User: This site poses a two-sided chemical problem. The target shows a helical face where greasy and aromatic side chains run alongside glutamates, a lysine and a histidine, so a binder has to bury oil and answer charge at once. The target is a bAvd-like domain-containing protein from unclassified Elusimicrobiota, and the binder is a 63-residue helical minibinder.
Target sequence: MLKDLVLFQKCYDLLKWLHGLLAKYPKSERFVLAQKTENAALELIEAVIVANAALEKTPALGRANLALEKLRVWVRLGFELRYASLRQYEHAARRLDELGRLLGGWQRRFAKSAAGKDSRSADGGTR
Starting binder sequence: QEDPEIIFKLFKKIARRLKYNYGSRDILKDFLRMMKPFFKAHGLEDLLDEFEDFFEEEFFEDD

Modelled complex:
Amino acid sequence: MLKDLVLFQKCYDLLKWLHGLLAKYPKSERFVLAQKTENAALELIEAVIVANAALEKTPALGRANLALEKLRVWVRLGFELRYASLRQYEHAARRLDELGRLLGGWQRRFAKSAAGKDSRSADGGTR
Amino acid sequence: QEDPEIIFKLFKKIARRLKYNYGSRDILKDFLRMMKPFFKAHGLEDLLDEFEDFFEEEFFEDD
């Protein structure tokens, strides 16, 4: 199992869900909004894979966060254009927020390890 | 939700993009290693050999 299998799984689940959603967009959007949205989801997964493999993870984690921002924009536009329902948009938004929290936690954990610190504070907390 | 055809299609897209964007055999090998437990966890072990063959032929065959 991969160390970051949970994050990869959630990114993949979102991609699979989006694949189904985007297939229902108008055919005129197949190579425009639908393709841009799918590409952003693929960029996210690629960045997670690269971050897992790389010794220096900051560049790939940055790319993953950028991909999340792209997804927020494209998914919102799909909702604004009436291609996705409010429920579908809210579902996607919750998934993206969760992924953002997971990526943020990973980035903070890596930064602490790279700095050679055991813990940021006496909290000893979950991150 | 566990449609084997869709899963296989999406994983092939990921593999092709990793090769195109990074061109690293190490990243592709690490991705393949990462996929094995994923396929097992989803009950798709029957597809694992097929995907490994696709991977080896498409991305790792050098003469």
What does the starting interface look like?

Reply: Helices 1 and 2 of the binder do most of the work. In helix 1, Ile7, Leu10 and Phe11 pack on the target's Tyr12, Ile14 packs on Ile45, and Leu18 on Glu46 and Ile49. Among the charged residues, the binder's Lys13 pairs with Glu38 and its Arg17 with Glu46. In helix 2, Phe31 and Met34 cover the target's Phe8 and Ile49. Bear in mind that every structure and outcome here is a prediction model's reading of the interface, not a laboratory measurement.

User: The first trial is L10Y, in the middle of helix 1. Does it improve binding, or is it a liability?

Reply: It is predicted to improve binding, so it joins the parent sequence. Leu10 packs on the target's Tyr12, Leu15 and Lys16. Tyr10 packs on Leu15, His19 and Glu38 instead, and hydrogen-bonds to His19. The likely advantage is that tyrosine offers both a ring and a polar group where the surface is mixed.

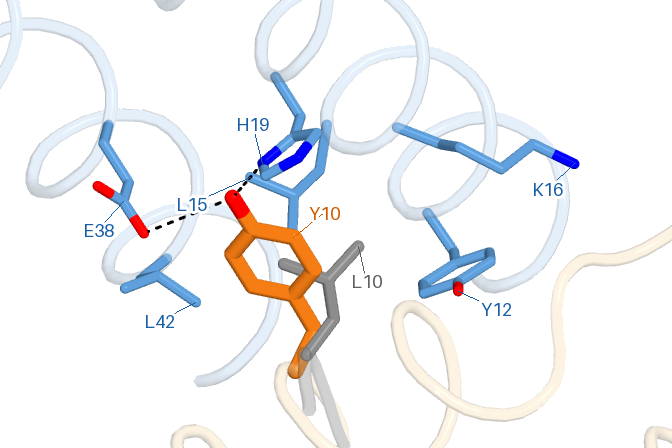
Close-up of L10Y, with the old side chain gray, the new one orange, and target residues including Leu15, His19 and Glu38 blue. The close-ups each come from a single predicted structure, whose polar contacts are dashed; the description keeps to bonds found in a majority of the models.

User: Next is I14Y, one turn further along helix 1. Does this variant gain or lose affinity compared with the parent sequence?

Reply: It loses affinity, by a large predicted margin, and is dropped. Ile14 packs on the target's Ile45. With Tyr14 the model no longer settles on a credible bound arrangement, so there are no new contacts to read. Perhaps the larger, more polar side chain suits this greasy spot poorly.

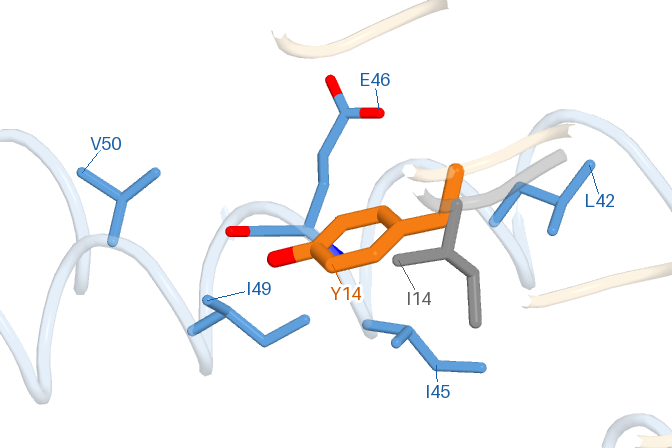
Close-up of I14Y, laid onto the earlier design's pose, near target residues Leu42, Ile45 and Ile49.

User: This trial combines I6H, F11E and N21I in helix 1 with H42Y in helix 2. What's the binding verdict?

Reply: Unfavorable: much weaker predicted binding, with the bound pose itself lost. In the parent sequence, Ile6 packs on the target's His19, Phe11 on Phe8 and Tyr12, while Asn21 hydrogen-bonds to Glu46 and His42 to Gln9. Putting a negative charge in place of Phe11's ring, among aromatics, is a plausible problem, but four mutations came together and the blame can't be assigned. The parent sequence stays.

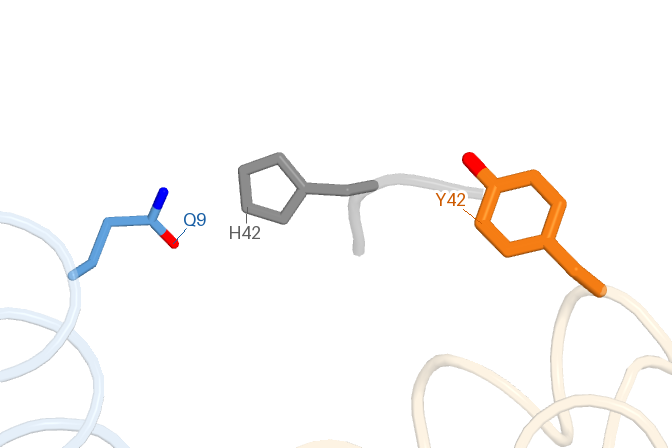
Close-up of H42Y, laid onto the earlier design's pose, beside target residue Gln9.

User: Take R17S alone, in helix 1. In which direction does it shift affinity for the target?

Reply: Downward; affinity likely drops a long way, so Arg17 stays. Arg17 packs on the target's Leu42 and forms a salt bridge with Glu46. Ser17 keeps only a hydrogen bond to Glu46. Serine is short and uncharged, which probably explains the loss: it can neither pair charges nor cover the leucine.

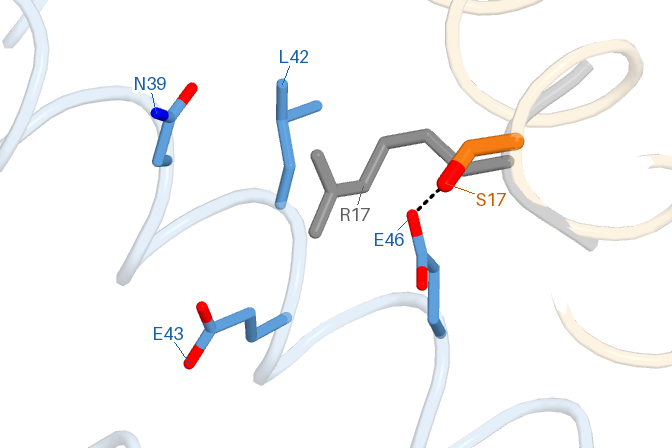
Close-up of R17S, with target residues Leu42, Glu43 and Glu46.

User: Now three mutations in helix 2: D30S, M34L and P37G. How would you describe their impact on binding?

Reply: Positive, most likely, and all three enter the parent sequence. Asp30 only packs on the target's Ala53; Ser30 keeps that contact and adds hydrogen bonds to Asn52 and to the backbone of Ile49. Leu34 keeps Met34's packing on Phe8, Ile49 and Asn52 and adds Asp4. Position 37 goes from no steady contact to a marginal one with Leu5. Elsewhere, Asn21 loses its hydrogen bond to Glu46, and Tyr22 loses packing on Glu46 and Arg63. The new contacts at Ser30 may outweigh that, though the trial doesn't separate the three.

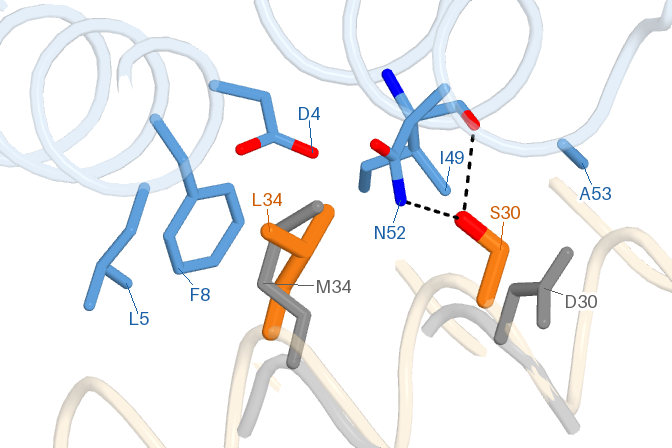
Close-up of M34L and D30S, with target residues including Asp4, Phe8, Ile49 and Asn52.

User: The next trial has F11L and R17G in helix 1, L34Y and F38N in helix 2. Does the variant still hold onto the target as well as before?

Reply: No, it is predicted to hold on far less well, and the parent sequence stands. Leu11 has only slight contact with the target's Tyr12, where Phe11 packs on Phe8 too. Gly17 gives up the salt bridge with Glu46. Tyr34 trades Asp4, Ile49 and Asn52 for Leu5, keeping Phe8, and Asn38 swaps packing on Phe8 and Tyr12 for a light touch on Gln9. Ser30, though unmutated, loses its contacts as well. Asn21's regained hydrogen bond to Glu46 doesn't compensate. Lost charge pairing and lost greasy cover both probably matter, in unknown shares.

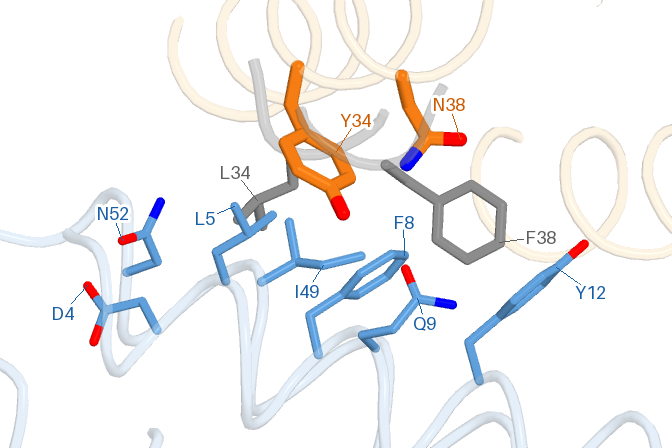
Close-up of L34Y and F38N, with target residues including Phe8, Gln9, Tyr12 and Ile49.

User: Another set of four: N21K in helix 1, F31A and H42E in helix 2, L47Y in helix 3. Does it improve binding, or is it a liability?

Reply: It is predicted to improve binding, and the whole set is carried forward. Asn21 has only a faint contact with the target's Glu46, while Lys21 forms a salt bridge with it. Ala31 gives up Phe31's packing on Phe8 but keeps Ile49. Glu42, like His42, only grazes Gln9, and position 47 has no steady contact either way. Ile6 stops packing on His19. The added charge pair is a reasonable explanation, but it isn't isolated.

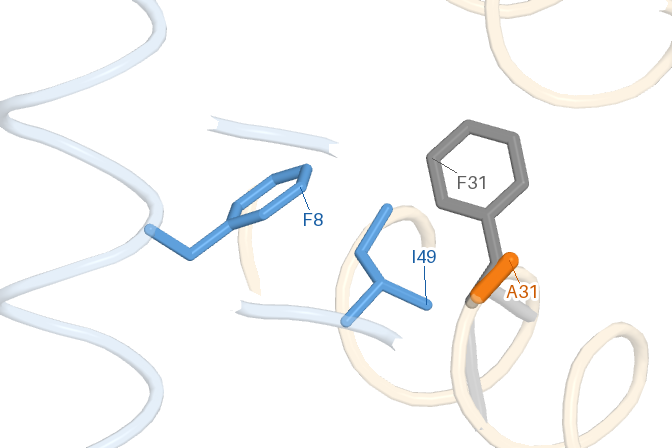
Close-up of F31A, with target residues Phe8 and Ile49.

User: Now K9H and L18H in helix 1, with G37I and F38V in helix 2. Does this variant gain or lose affinity compared with the parent sequence?

Reply: It loses affinity, by a large predicted margin, and no trustworthy pose remains. The parent sequence is kept. Leu18 packs on the target's Glu46 and Ile49, and Phe38 on Phe8, Gln9 and Tyr12; Lys9 and Gly37 make only light contacts, with His19 and Leu5. Replacing Leu18 with a more polar side chain is one possible cause, but nothing here singles it out.

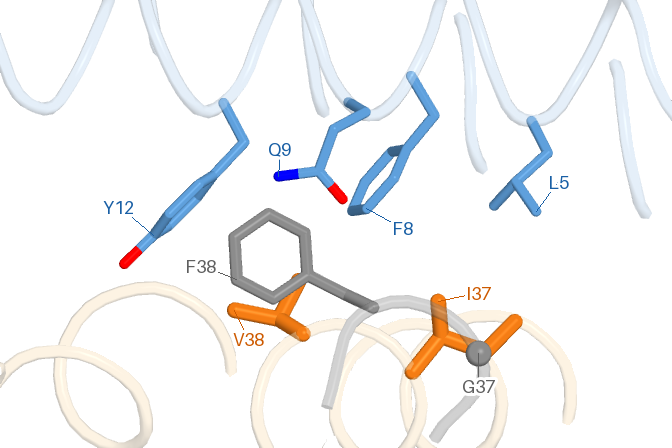
Close-up of F38V and G37I, near target residues Leu5, Phe8, Gln9 and Tyr12.

User: What's the binding verdict on I7S in helix 1, F38A in helix 2 and D46K in helix 3, made together?

Reply: Indifferent: no real change predicted, so the parent sequence stays. Ile7 packs on the target's Tyr12. Ser7 does too, and also hydrogen-bonds to it through both side chain and backbone. Ala38 keeps Phe8 but loses Gln9 and Tyr12, and position 46 makes no steady contact before or after. Leu34 gains Leu5, and Glu42 gains a hydrogen bond to Gln9 but sits near the like-charged Asp13. Gains and losses may roughly cancel.

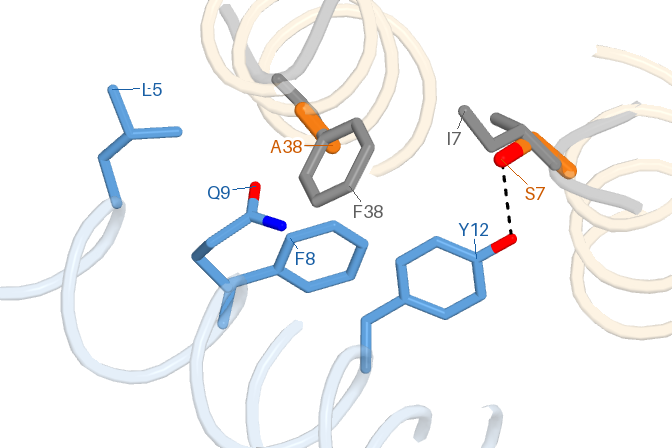
Close-up of F38A and I7S, with target residues Phe8, Gln9 and Tyr12.

User: Consider I6L alone, near the start of helix 1. In which direction does it shift affinity?

Reply: Neither direction; affinity is likely unchanged, and Ile6 remains. Ile6 lightly touches the target's Tyr12, Lys16 and His19, whereas Leu6 packs on His19. Leucine and isoleucine are alike in size and greasiness, which fits the flat result.

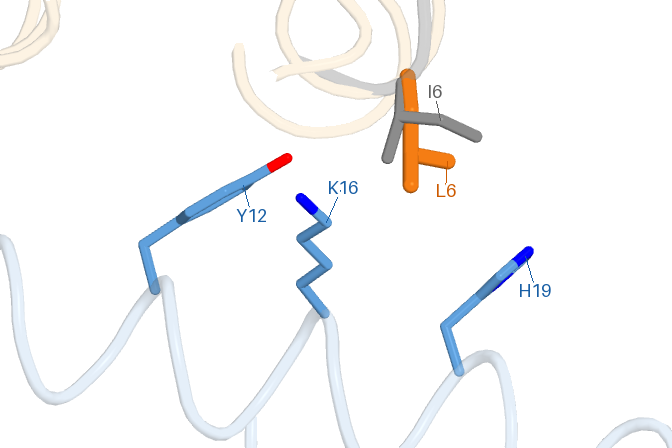
Close-up of I6L, with target residues Tyr12, Lys16 and His19.

User: How would you describe the impact of I7Y, on its own, on binding?

Reply: Negative, most likely, so Ile7 stays. Yet the contacts look richer: Tyr7 still packs on the target's Tyr12 and adds a hydrogen bond to Lys16, while Tyr10, Arg33 and Leu34 each gain a contact as well. The contact list doesn't explain the predicted loss.

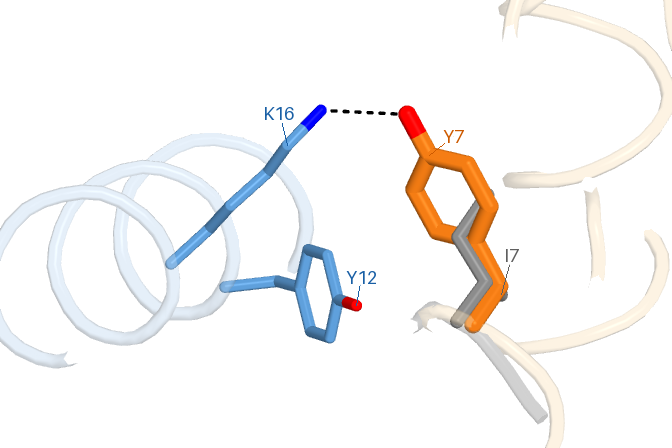
Close-up of I7Y, with target residues Tyr12 and Lys16.

User: With K9Y and K13M in helix 1 and G37F in helix 2, does the variant still hold onto the target as well as before?

Reply: Yes, just as well, by prediction, but with no gain the parent sequence is unchanged. Met13 loses Lys13's salt bridge with the target's Glu38 but still packs on Leu42. Tyr9 loses even Lys9's light touch on His19, while Phe37 packs on Leu5, which Gly37 only brushes. The new greasy contact may offset the lost charge pair.

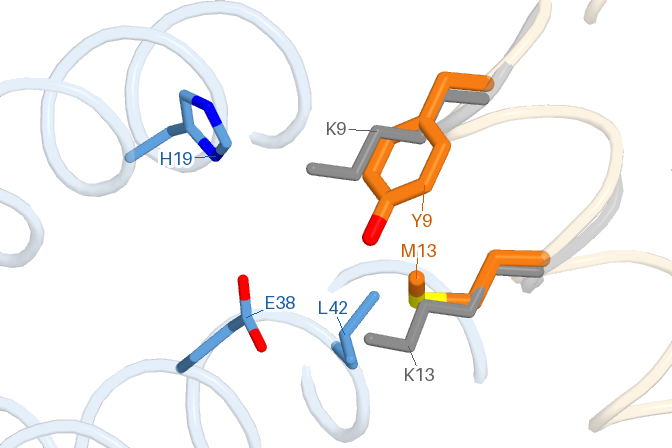
Close-up of K13M and K9Y, with target residues His19, Glu38 and Leu42.

User: This trial joins D3N in the first loop, K13R and L18K in helix 1, and G37M in helix 2. Does it improve binding, or is it a liability?

Reply: It's a liability, and a large one by prediction: the model finds no dependable bound pose. The parent sequence stays. There, Asp3 lightly touches the target's Lys16, Lys13 pairs with Glu38 and packs on Leu42, and Leu18 packs on Glu46 and Ile49. K13R keeps the positive charge, so L18K, which puts a charge beside Ile49, looks the likelier culprit, but that is unproven.

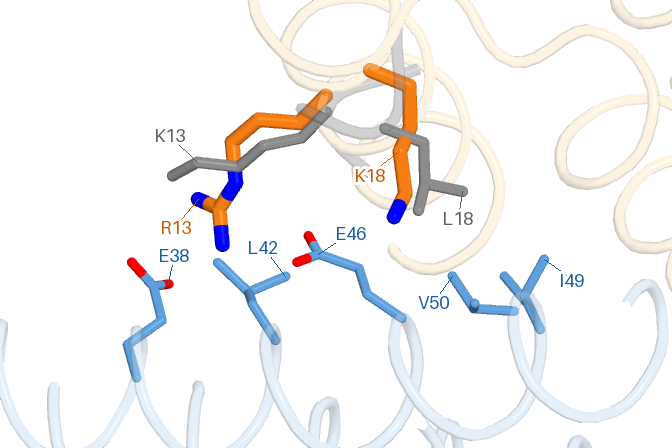
Close-up of K13R and L18K, laid onto the earlier design's pose, near target residues Glu38, Leu42, Glu46 and Ile49.

User: Here is F38A by itself, in helix 2. Does it gain or lose affinity compared with the parent sequence?

Reply: Neither; predicted affinity is conserved, and Phe38 stays. Ala38 keeps the target's Phe8 but gives up Gln9 and Tyr12. Meanwhile Ile6 packs on His19, Arg33 swaps Met1 for a salt bridge with Asp4, and Leu34 gains Leu5. Those changes may make up for the smaller side chain.

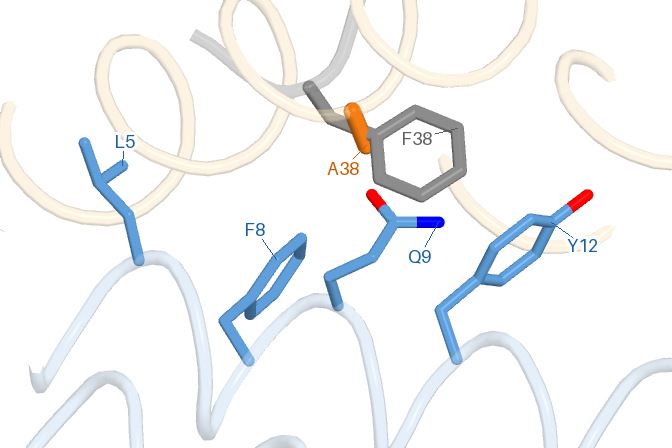
Close-up of F38A, with target residues Leu5, Phe8, Gln9 and Tyr12.

User: What's the binding verdict on Y10L in helix 1 with A31F and F38L in helix 2?

Reply: Unfavorable: weaker predicted binding, so the parent sequence holds. Leu10 returns to the target's Tyr12, Leu15 and Lys16, losing Tyr10's hydrogen bonds to His19 and Glu38. Phe31 regains Phe8 alongside Ile49, and Leu38 touches the same three residues as Phe38. Leucine's inability to hydrogen-bond is a likely contributor, though not an isolated one.

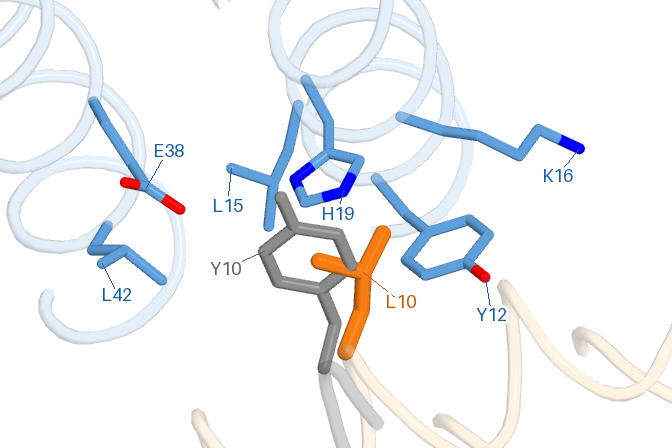
Close-up of Y10L, with target residues including Tyr12, Leu15, His19 and Glu38.

User: Now A31H alone, in helix 2. In which direction does it shift affinity?

Reply: Downward; affinity likely drops sharply, and Ala31 stays. His31 still packs on the target's Ile49, as Ala31 does. Around it, Phe11 loses Phe8, Arg33 loses Met1 and Leu34 loses Asp4, despite new contacts from Ile6, Ile7 and Tyr10. Histidine's polarity may be unwelcome against this greasy patch.

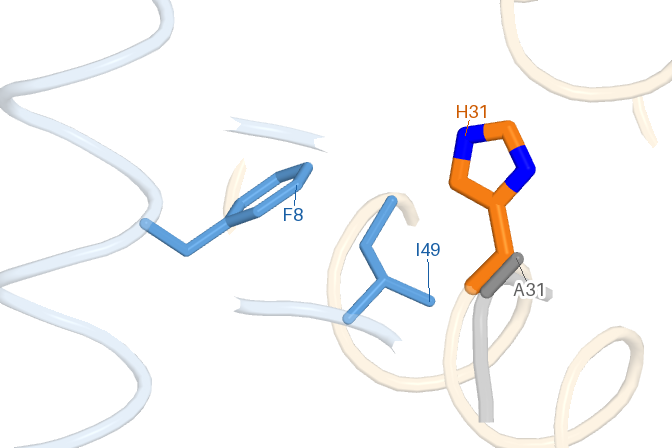
Close-up of A31H, with target residues Phe8 and Ile49.

User: And I7Y, K9T and Y10I, all in helix 1: how would you describe their impact on binding?

Reply: Negative, most likely, and the parent sequence is kept. Tyr7 again packs on the target's Tyr12 and hydrogen-bonds to Lys16. Thr9 loses the faint contact with His19. Ile10 packs only on Tyr12, giving up Leu15, His19 and the hydrogen bonds to His19 and Glu38. Isoleucine can't replace those polar contacts, a likely part of the loss, but I7Y was also predicted to weaken binding alone.

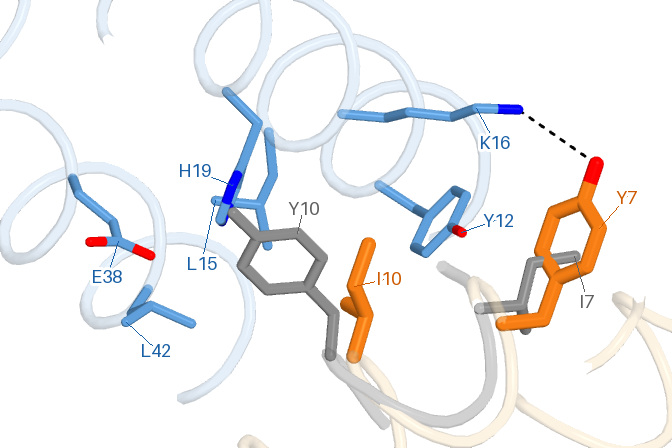
Close-up of Y10I and I7Y, with target residues including Tyr12, Lys16, His19 and Glu38.

User: Which design comes out on top?

Reply: The one carrying L10Y, then D30S, M34L and P37G, then N21K, F31A, H42E and L47Y. It is predicted to bind far better than the start, with a confident interface.
Final binder sequence: QEDPEIIFKYFKKIARRLKYKYGSRDILKSALRLMKGFFKAEGLEDYLDEFEDFFEEEFFEDD

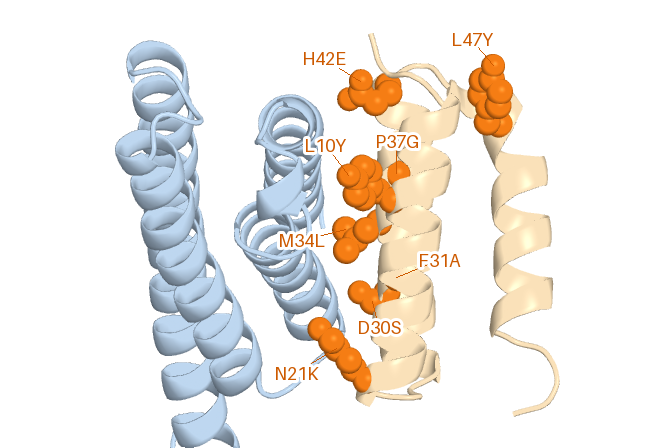
The whole final complex, with the target pale blue, the binder pale orange, and side chains that differ from the start as orange spheres.

User: So what does this target want from a binder?

Reply: The predictions favor a greasy helix 1 with charge at chosen points. Position 10 wants tyrosine, to reach the target's Leu15, His19 and Glu38; leucine was weaker there, and isoleucine came in a weaker set. Keep isoleucine at 14 and arginine at 17, where single mutations to tyrosine and serine were costly. Phe11 and Leu18 also look worth keeping, since every set that changed either one failed badly, but neither was tested alone. Lys21, facing Glu46, arrived in a winning set.

In helix 2, serine at 30 and leucine at 34 are favored near Ile49 and Asn52, again on the evidence of a set. Position 31 wants something small and nonpolar: avoid histidine there.

Some positions are more forgiving. Leucine matches isoleucine at 6, and alanine matches phenylalanine at 38. Losing Lys13's charge was tolerated alongside two other mutations. At 7, avoid tyrosine despite its extra contacts: a longer contact list does not guarantee stronger predicted binding.